Scientist: The target is a STAS/SEC14 domain-containing protein from Polyangiaceae: MSDFSDRSYATTEEPDVLIGHYIGEVTAADVQRMAVVQKEFSANRTHLFLVIDLHRVTNLTSEARRAASAEPPDPSVPTHGTAVVGASFHLRVMMTMFFRAAKLLGRVSDFPVRFFDDMAPARRWFDERRRELGLRR

The starting design is a 69-residue minibinder: MMTKKEEKEKKLKELKKKLKEIILEFFNEALEIAKKMPDKEKAREFVIDVKNFLYEIALAYLEEFKKKN

The two are predicted to dock like this:
């Protein structure tokens, strides 16, 4: 085993929120494992809200960055909001560029992403998005 | 009428042009951010991180194109 960090893991907030918790050094395996979790979470749902929790991230490996760039969104289950919480300055800039590139290259047509310091404001934004989209709580 | 090969070559050329424009724009933004950073060692690290990240984005899109076409 080549990594020395704690494993990433996922939690949920029913009915439609998936929270990916990343810890320490984020590897390609972490990104790929989370993609599988998201696919499974999506299987019984018409949409989702995603949280990418980076509070405990120290760095991303080059392989993780490439794996994240290679993972296209699943168009059959739209993500109505992606909240990035706890991102460092470097991660915030790079992730903003990642999402902007995807939009400019036509990979996604509607992919709302916002950055927050913590979960509480992210939840409020998801509630706002639900009201905008006519979704029930 | 364009052949299938000619269509693929045109699409690849268009993708490369778009990626070049995006990379140049985003890298210039990173340079402007770095100019305003008070810690010059941190500014240098930031520029290198963005450069490497933009390279990885470009490779990912080009690899995806080859896989699809």
């Amino acid at each position: 085993m080549s990594d020395f960090s704690d494993r990433s893991y996922a939690t949920t907030e029913e009915p439609d929120v998936l929270i990916g918790h990343y810890i320490g050094e984020v590897t390609a395996a972490d990104v790929q494992r989370m993609a599988v979790v998201q696919k499974e979470f999506s299987a019984n749902r018409t949409h989702l809200f995603l949280v990418i929790d980076l509070h405990r991230v120290t760095n991303l490996t080059s392989e993780a960055r490439r794996a994240a760039s290679a993972e296209p969104p699943d168009p059959s289950v739209p993500t109505h909001g992606t909240a990035v919480v706890g991102a460092s300055f470097h991660l915030r800039v790079m992730m903003t560029m990642f999402f902007r590139a995807a939009k400019l290259l036509g990979r996604v047509s509607d992919f709302p992403v916002r950055f927050f310091d913590d979960m509480a404001p992210a939840r409020r934004w998801f509630d706002e998005r639900r009201r905008e989209l006519g979704l029930r709580r | 009428m364009m052949t299938k090969k000619e269509e693929k070559e045109k699409k690849l050329k268009e993708l490369k042009k778009k990626l070049k424009e995006i990379i140049l724009e985003f890298f210039n933004e990173a340079l402007e951010i770095a100019k305003k950073m008070p810690d010059k060692e941190k500014a240098r690290e930031f520029v290198i991180d963005v450069k490497n990240f933009l390279y990885e984005i470009a490779l990912a899109y080009l690899e995806e194109f080859k896989k699809k076409n």

How does it sit?

Colleague: All structures and outcomes here are computed, and none is measured. Two binder helices lie against a mostly helical patch. On helix 1, K18, L19 and I22 meet target L105, F26 rests on target M97, R100, A101 and L104, and E25 and E29 form salt bridges with target R100. On helix 2, F46 covers target F89, H90 and V93, F53 contacts target R65, M94 and F98, and E64 pairs with target R107.

Scientist: Each trial mutates the current lead, initially this design. What does E29->D do?

Colleague: Predicted affinity is far lower. E29 bridges to target R100, while the mutant has no reliable pose. Aspartate keeps the charge but is one carbon shorter, so reach may matter.

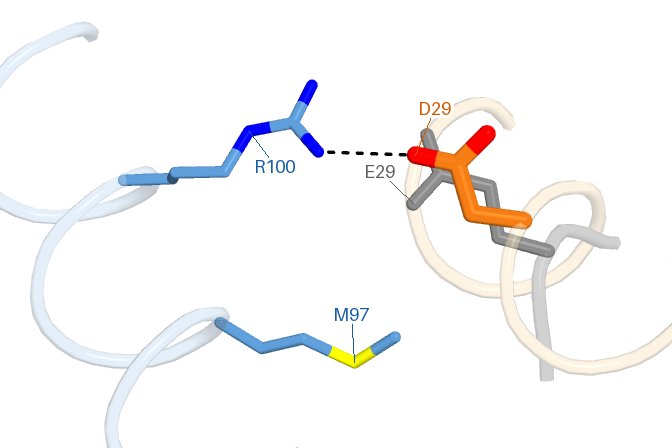
E29->D beside target M97 and R100, with the old side chain gray, the new one orange and target residues blue. Only one of the repeated predictions is pictured each time, with dashes for its possible hydrogen bonds; the text goes by what most predictions agree on, which may be fewer bonds.

Scientist: What about N52->D with A60->G, both on helix 2?

Colleague: The pair is far superior by the score and becomes the current lead. Position 52 only grazes target R65 before and after. A60 brushes target S69, and G60 brushes R66 and A70 too. Binder D49 gains a salt bridge and backbone hydrogen bond with target R65, plus packing on M94. Added negative charge may suit the arginine, and glycine may allow a closer approach, but their effects can't be separated.

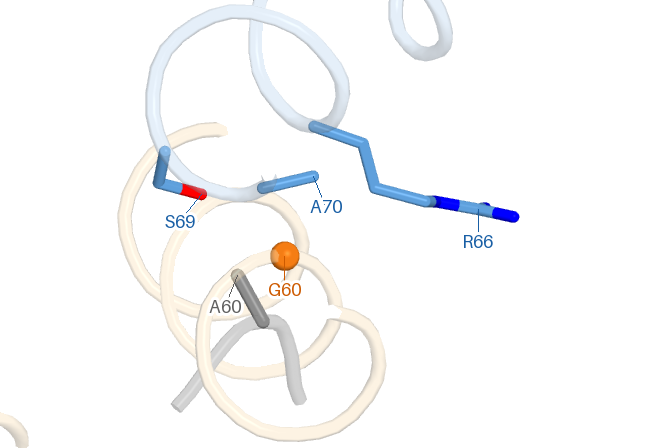
A60->G with target R66, S69 and A70.

Scientist: And D49->Y with V50->F?

Colleague: That underperforms badly in silico. Y49 lies against target R65 and M94 but gives up aspartate's polar bonds to R65 and H90. F50 spreads from target M97 onto H90, V93 and M94, while binder F53 loses target F98. The extra bulk may displace useful packing.

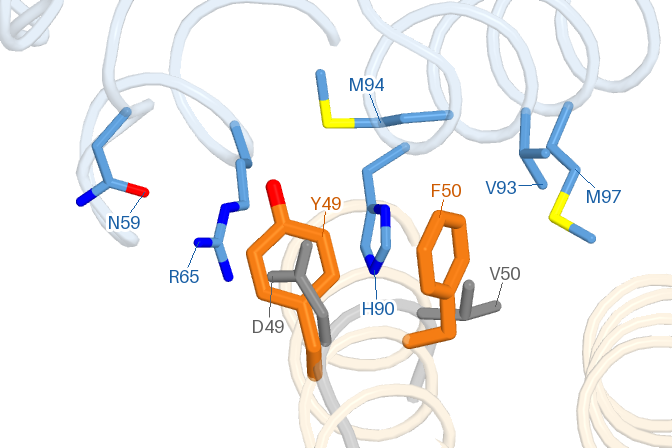
D49->Y and V50->F among target R65, H90, V93, M94 and M97.

Scientist: How does F53->Q fare?

Colleague: It is far inferior by the score, with no dependable pose. A polar amide is probably a poor substitute for a ring lying against target M94, F98 and R65.

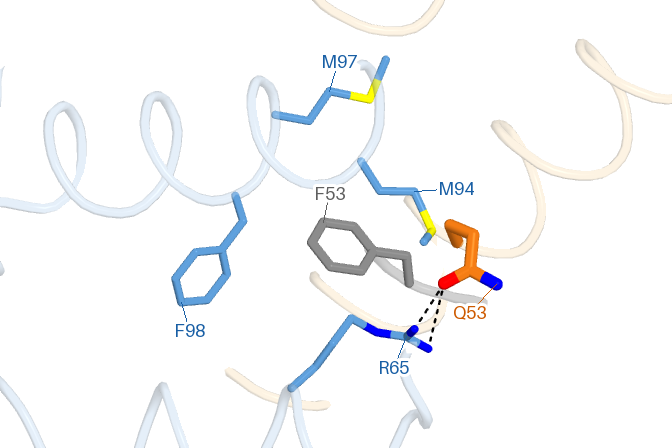
F53->Q with target R65, M94, M97 and F98.

Scientist: And F53->A?

Colleague: Predicted affinity is much lower. Alanine still touches target R65 and M94 but misses F98, and binder D49 loses its bonds to R65. The ring may both fill space and steady its neighbours.

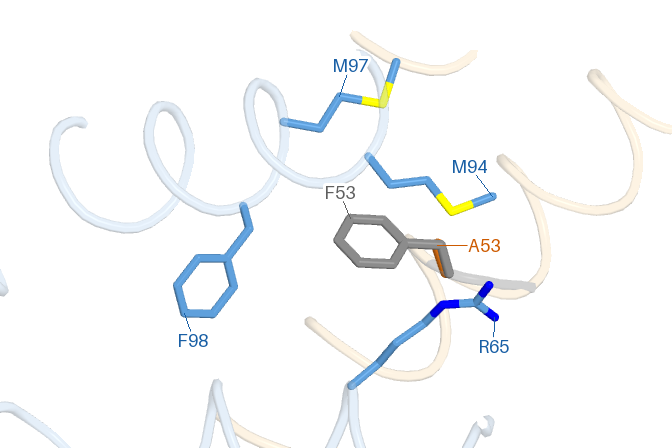
F53->A beside target R65, M94, M97 and F98.

Scientist: What happens with K67->W, near the binder's C-terminus?

Colleague: It underperforms by a wide margin in silico. Lysine skims target A70 and E71, tryptophan finds no lasting contact, and binder E64 loses target P72. Such small changes don't explain so large a drop.

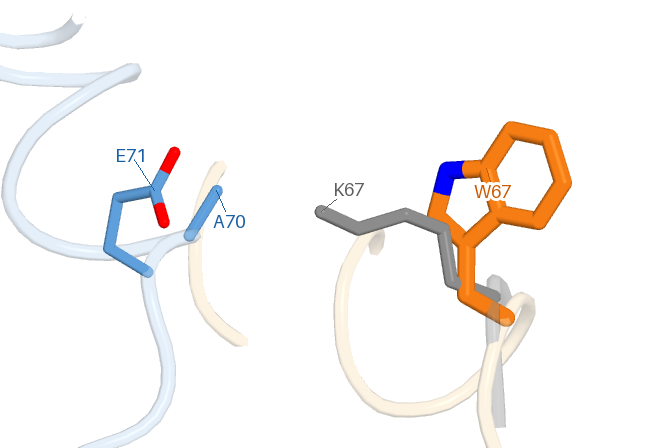
K67->W near target A70 and E71.

Scientist: Suppose F46->V comes with F53->M?

Colleague: Predicted affinity is far lower, and the pose is uncertain. Two rings go at once, one from target F89, H90 and V93, the other from R65, M94 and F98. Both replacements are hydrophobic, which hints that size and shape matter too.

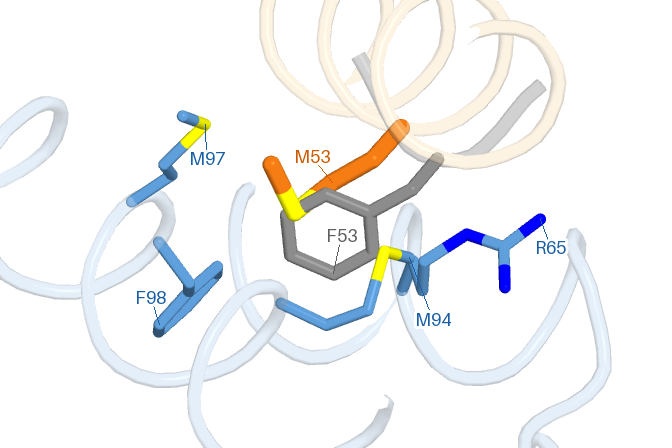
F53->M with target R65, M94, M97 and F98.

Scientist: What does I57->W do on helix 2?

Colleague: By the score, it is greatly inferior. The backbone hydrogen bond with target S69 stays and tryptophan adds packing on A101, but binder D49 loses its salt bridge to target R65. The large ring may shift the helix.

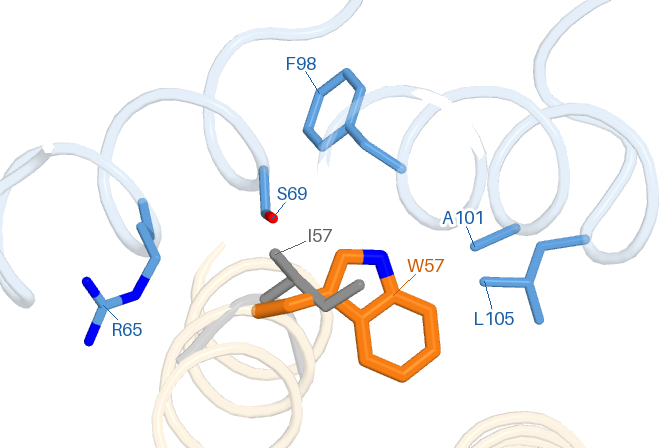
I57->W among target R65, S69, F98, A101 and L105.

Scientist: How about D49->Y with G60->E?

Colleague: The pair underperforms heavily in silico and can't be placed with confidence. It removes the carboxylate serving target R65 and adds a side chain beside target R66, S69 and A70. Either could be responsible.

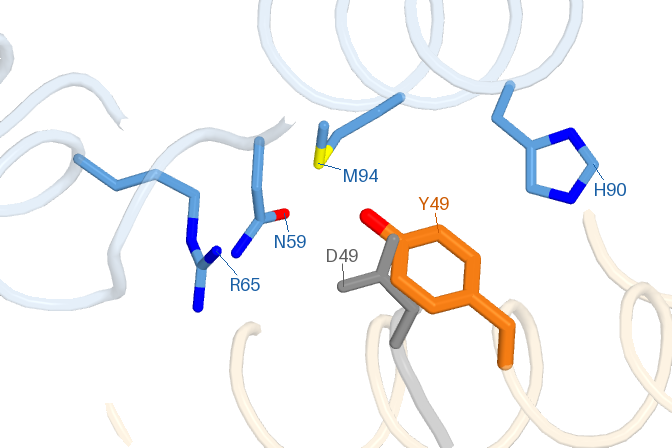
D49->Y with target N59, R65, H90 and M94.

Scientist: And D49->L with K67->A?

Colleague: Predicted affinity is much lower. Leucine packs against target H90 and M94 but loses the polar bonds to R65 and H90. A67 has no persistent contact, and binder Y61 and E64 let go of target A102 and P72, respectively. The results at 49 suggest a need for aspartate, though it never changes alone.

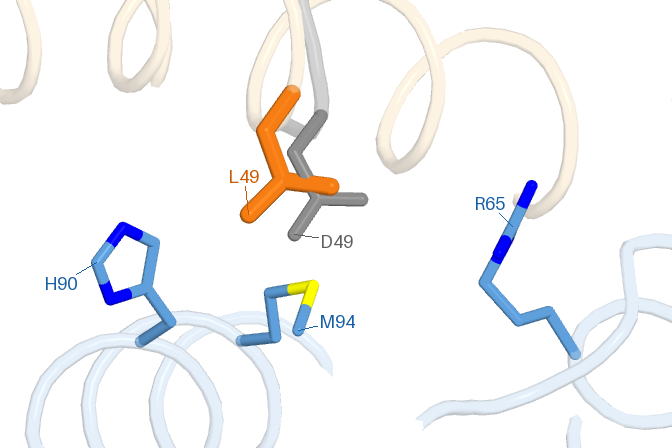
D49->L beside target R65, H90 and M94.

Scientist: What follows from E64->R, late in helix 2?

Colleague: It outperforms the current lead in silico and replaces it. Arginine keeps target P72 and packs on A70 and R107, though a salt bridge with R107 becomes a close approach of like charges. Binder L19, I33 and M37 gain target L105, V93 and F89, respectively, while Y61 loses a hydrogen bond to the backbone of target A102. Added packing may outweigh the repulsion.

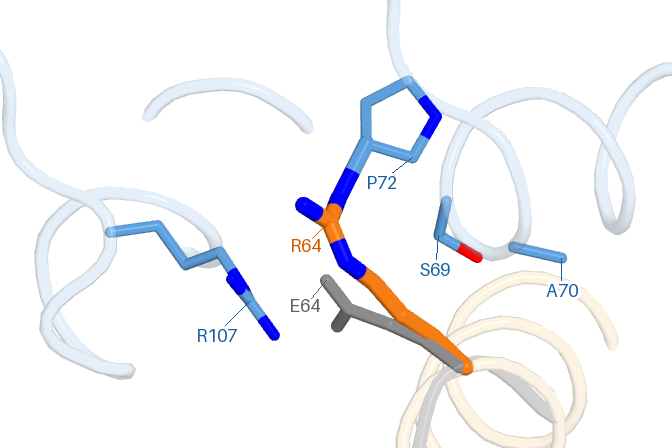
E64->R with target S69, A70, P72 and R107.

Scientist: What about K18->I with F53->S?

Colleague: That is far inferior by the score, with no trustworthy pose. K18 normally leans on target L105. Losing the ring against target M94 and F98 fits the earlier drops at 53, but the mutation at 18 could contribute.

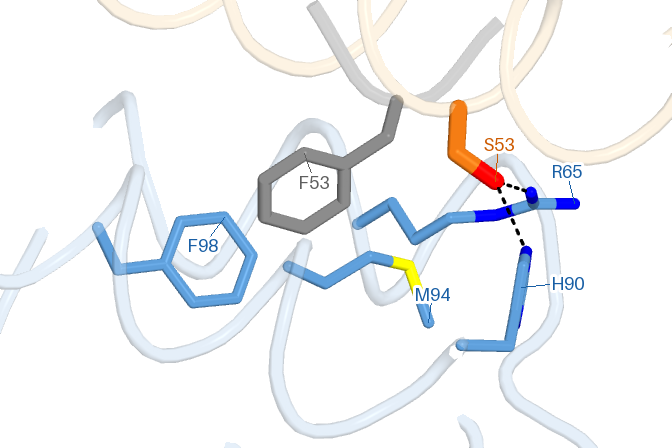
F53->S with target R65, H90, M94 and F98.

Scientist: And E45->R with F53->L?

Colleague: Predicted affinity is far lower. E45 just grazes target H90, and R45 holds no steady contact. L53 keeps target R65 and M94 but trades F98 for M97, and binder I33, M37 and F46 each lose a contact. Leucine may not reproduce the flat ring's fit, although R45 clouds the comparison.

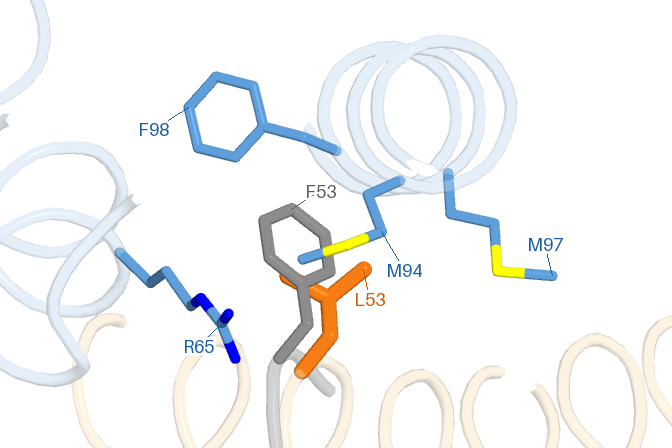
F53->L beside target R65, M94, M97 and F98.

Scientist: What does G60->E do by itself?

Colleague: It underperforms severely in silico, again without a credible pose, so it is damaging even without Y49. Glycine lies close to target R66, S69 and A70, where there is probably little room for glutamate, even with an arginine nearby.

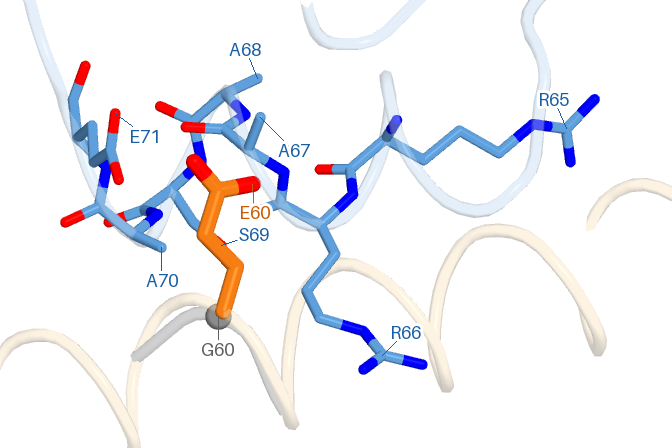
G60->E laid onto the earlier design's pose, alongside target residues R65 through E71.

Scientist: How does its neighbour's mutation, Y61->L, fare?

Colleague: It is much inferior by the score. Leucine retains target S69 and L105 but not R107, and binder M37 loses target F89. Tyrosine's longer, flat side chain probably spans this patch better.

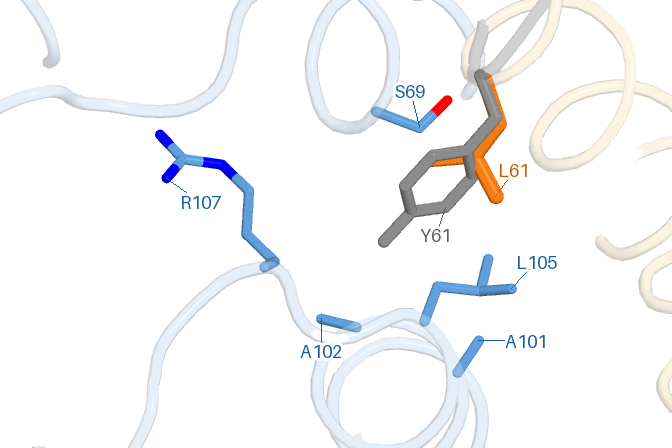
Y61->L with target S69, A101, A102, L105 and R107.

Scientist: And L19->M with E63->Y?

Colleague: Predicted affinity is sharply lower. Methionine meets target L105 as leucine does. Y63 moves onto target A70 and E71, abandoning glutamate's salt bridge with R66, and binder D52 loses the bridge it has in the current lead to target R65. Lost charge pairing is a plausible cause, though M19 isn't ruled out.

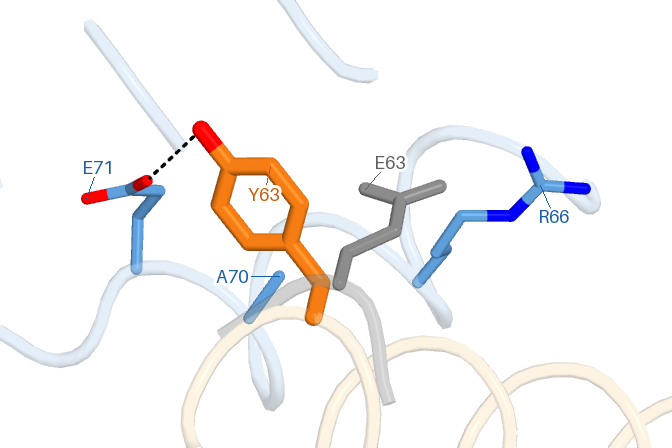
E63->Y near target R66, A70 and E71.

Scientist: What about D39->S, in the binder's loop, with R64->N?

Colleague: The pair is superior by the score and becomes the current lead. Position 39 has no stable target contact either way. N64 keeps packing on target A70 and hydrogen bonds to its backbone, giving up P72 and R107, while binder L19 and M37 lose their contacts. The new bond and relief from repulsion by target R107 may help, but S39 could share the credit.

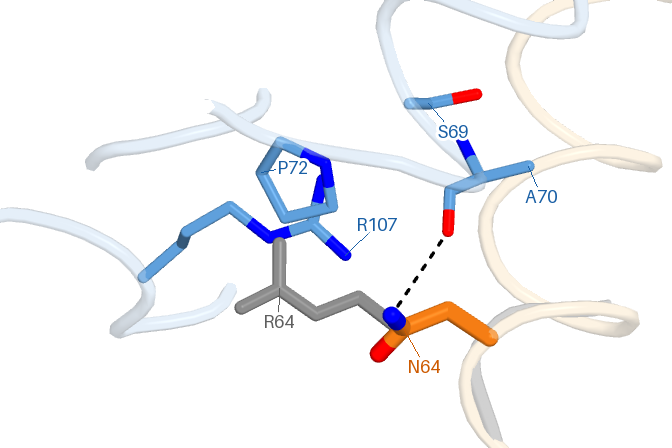
R64->N with target S69, A70, P72 and R107.

Scientist: Which design is best overall?

Colleague: That one, carrying D39->S, N52->D, A60->G and E64->N relative to the start. Its predicted affinity is far higher than the starting design's, and its modelled interface is confident.

The final sequence is: MMTKKEEKEKKLKELKKKLKEIILEFFNEALEIAKKMPSKEKAREFVIDVKDFLYEIALGYLENFKKKN

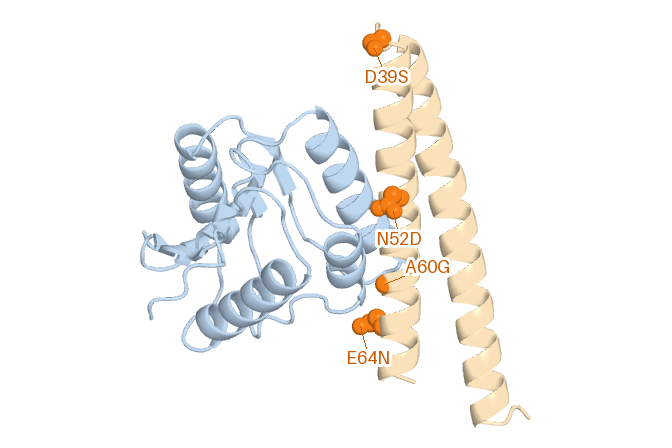
The final complex, with the target pale blue, the binder pale orange and side chains that differ from the start as orange spheres.

Scientist: So what does this target want from a binder?

Colleague: The predictions favor a hydrophobic centre bordered by acidic side chains. Binder I22, F26, I33, F46, V50 and F53 cover the target surface from F89 to L105. The evidence is strongest for phenylalanine at 53, where every design with a replacement ranks far lower, and tyrosine is preferred to leucine at 61.

Around that centre, the favored design pairs binder E25 and E29 with target R100, D49 and D52 with target R65, and E56 and E63 with target R66. Target R107 appears not to need an acidic partner, and the best design uses a neutral asparagine at binder 64 to bond with the backbone of target A70.

The predictions favor keeping binder 60 tiny and 29 long enough to reach its arginine. They argue against tryptophan at 57 or 67 and, less conclusively, against extra bulk at 50 or trading the acids at 49 and 63 for hydrophobic packing.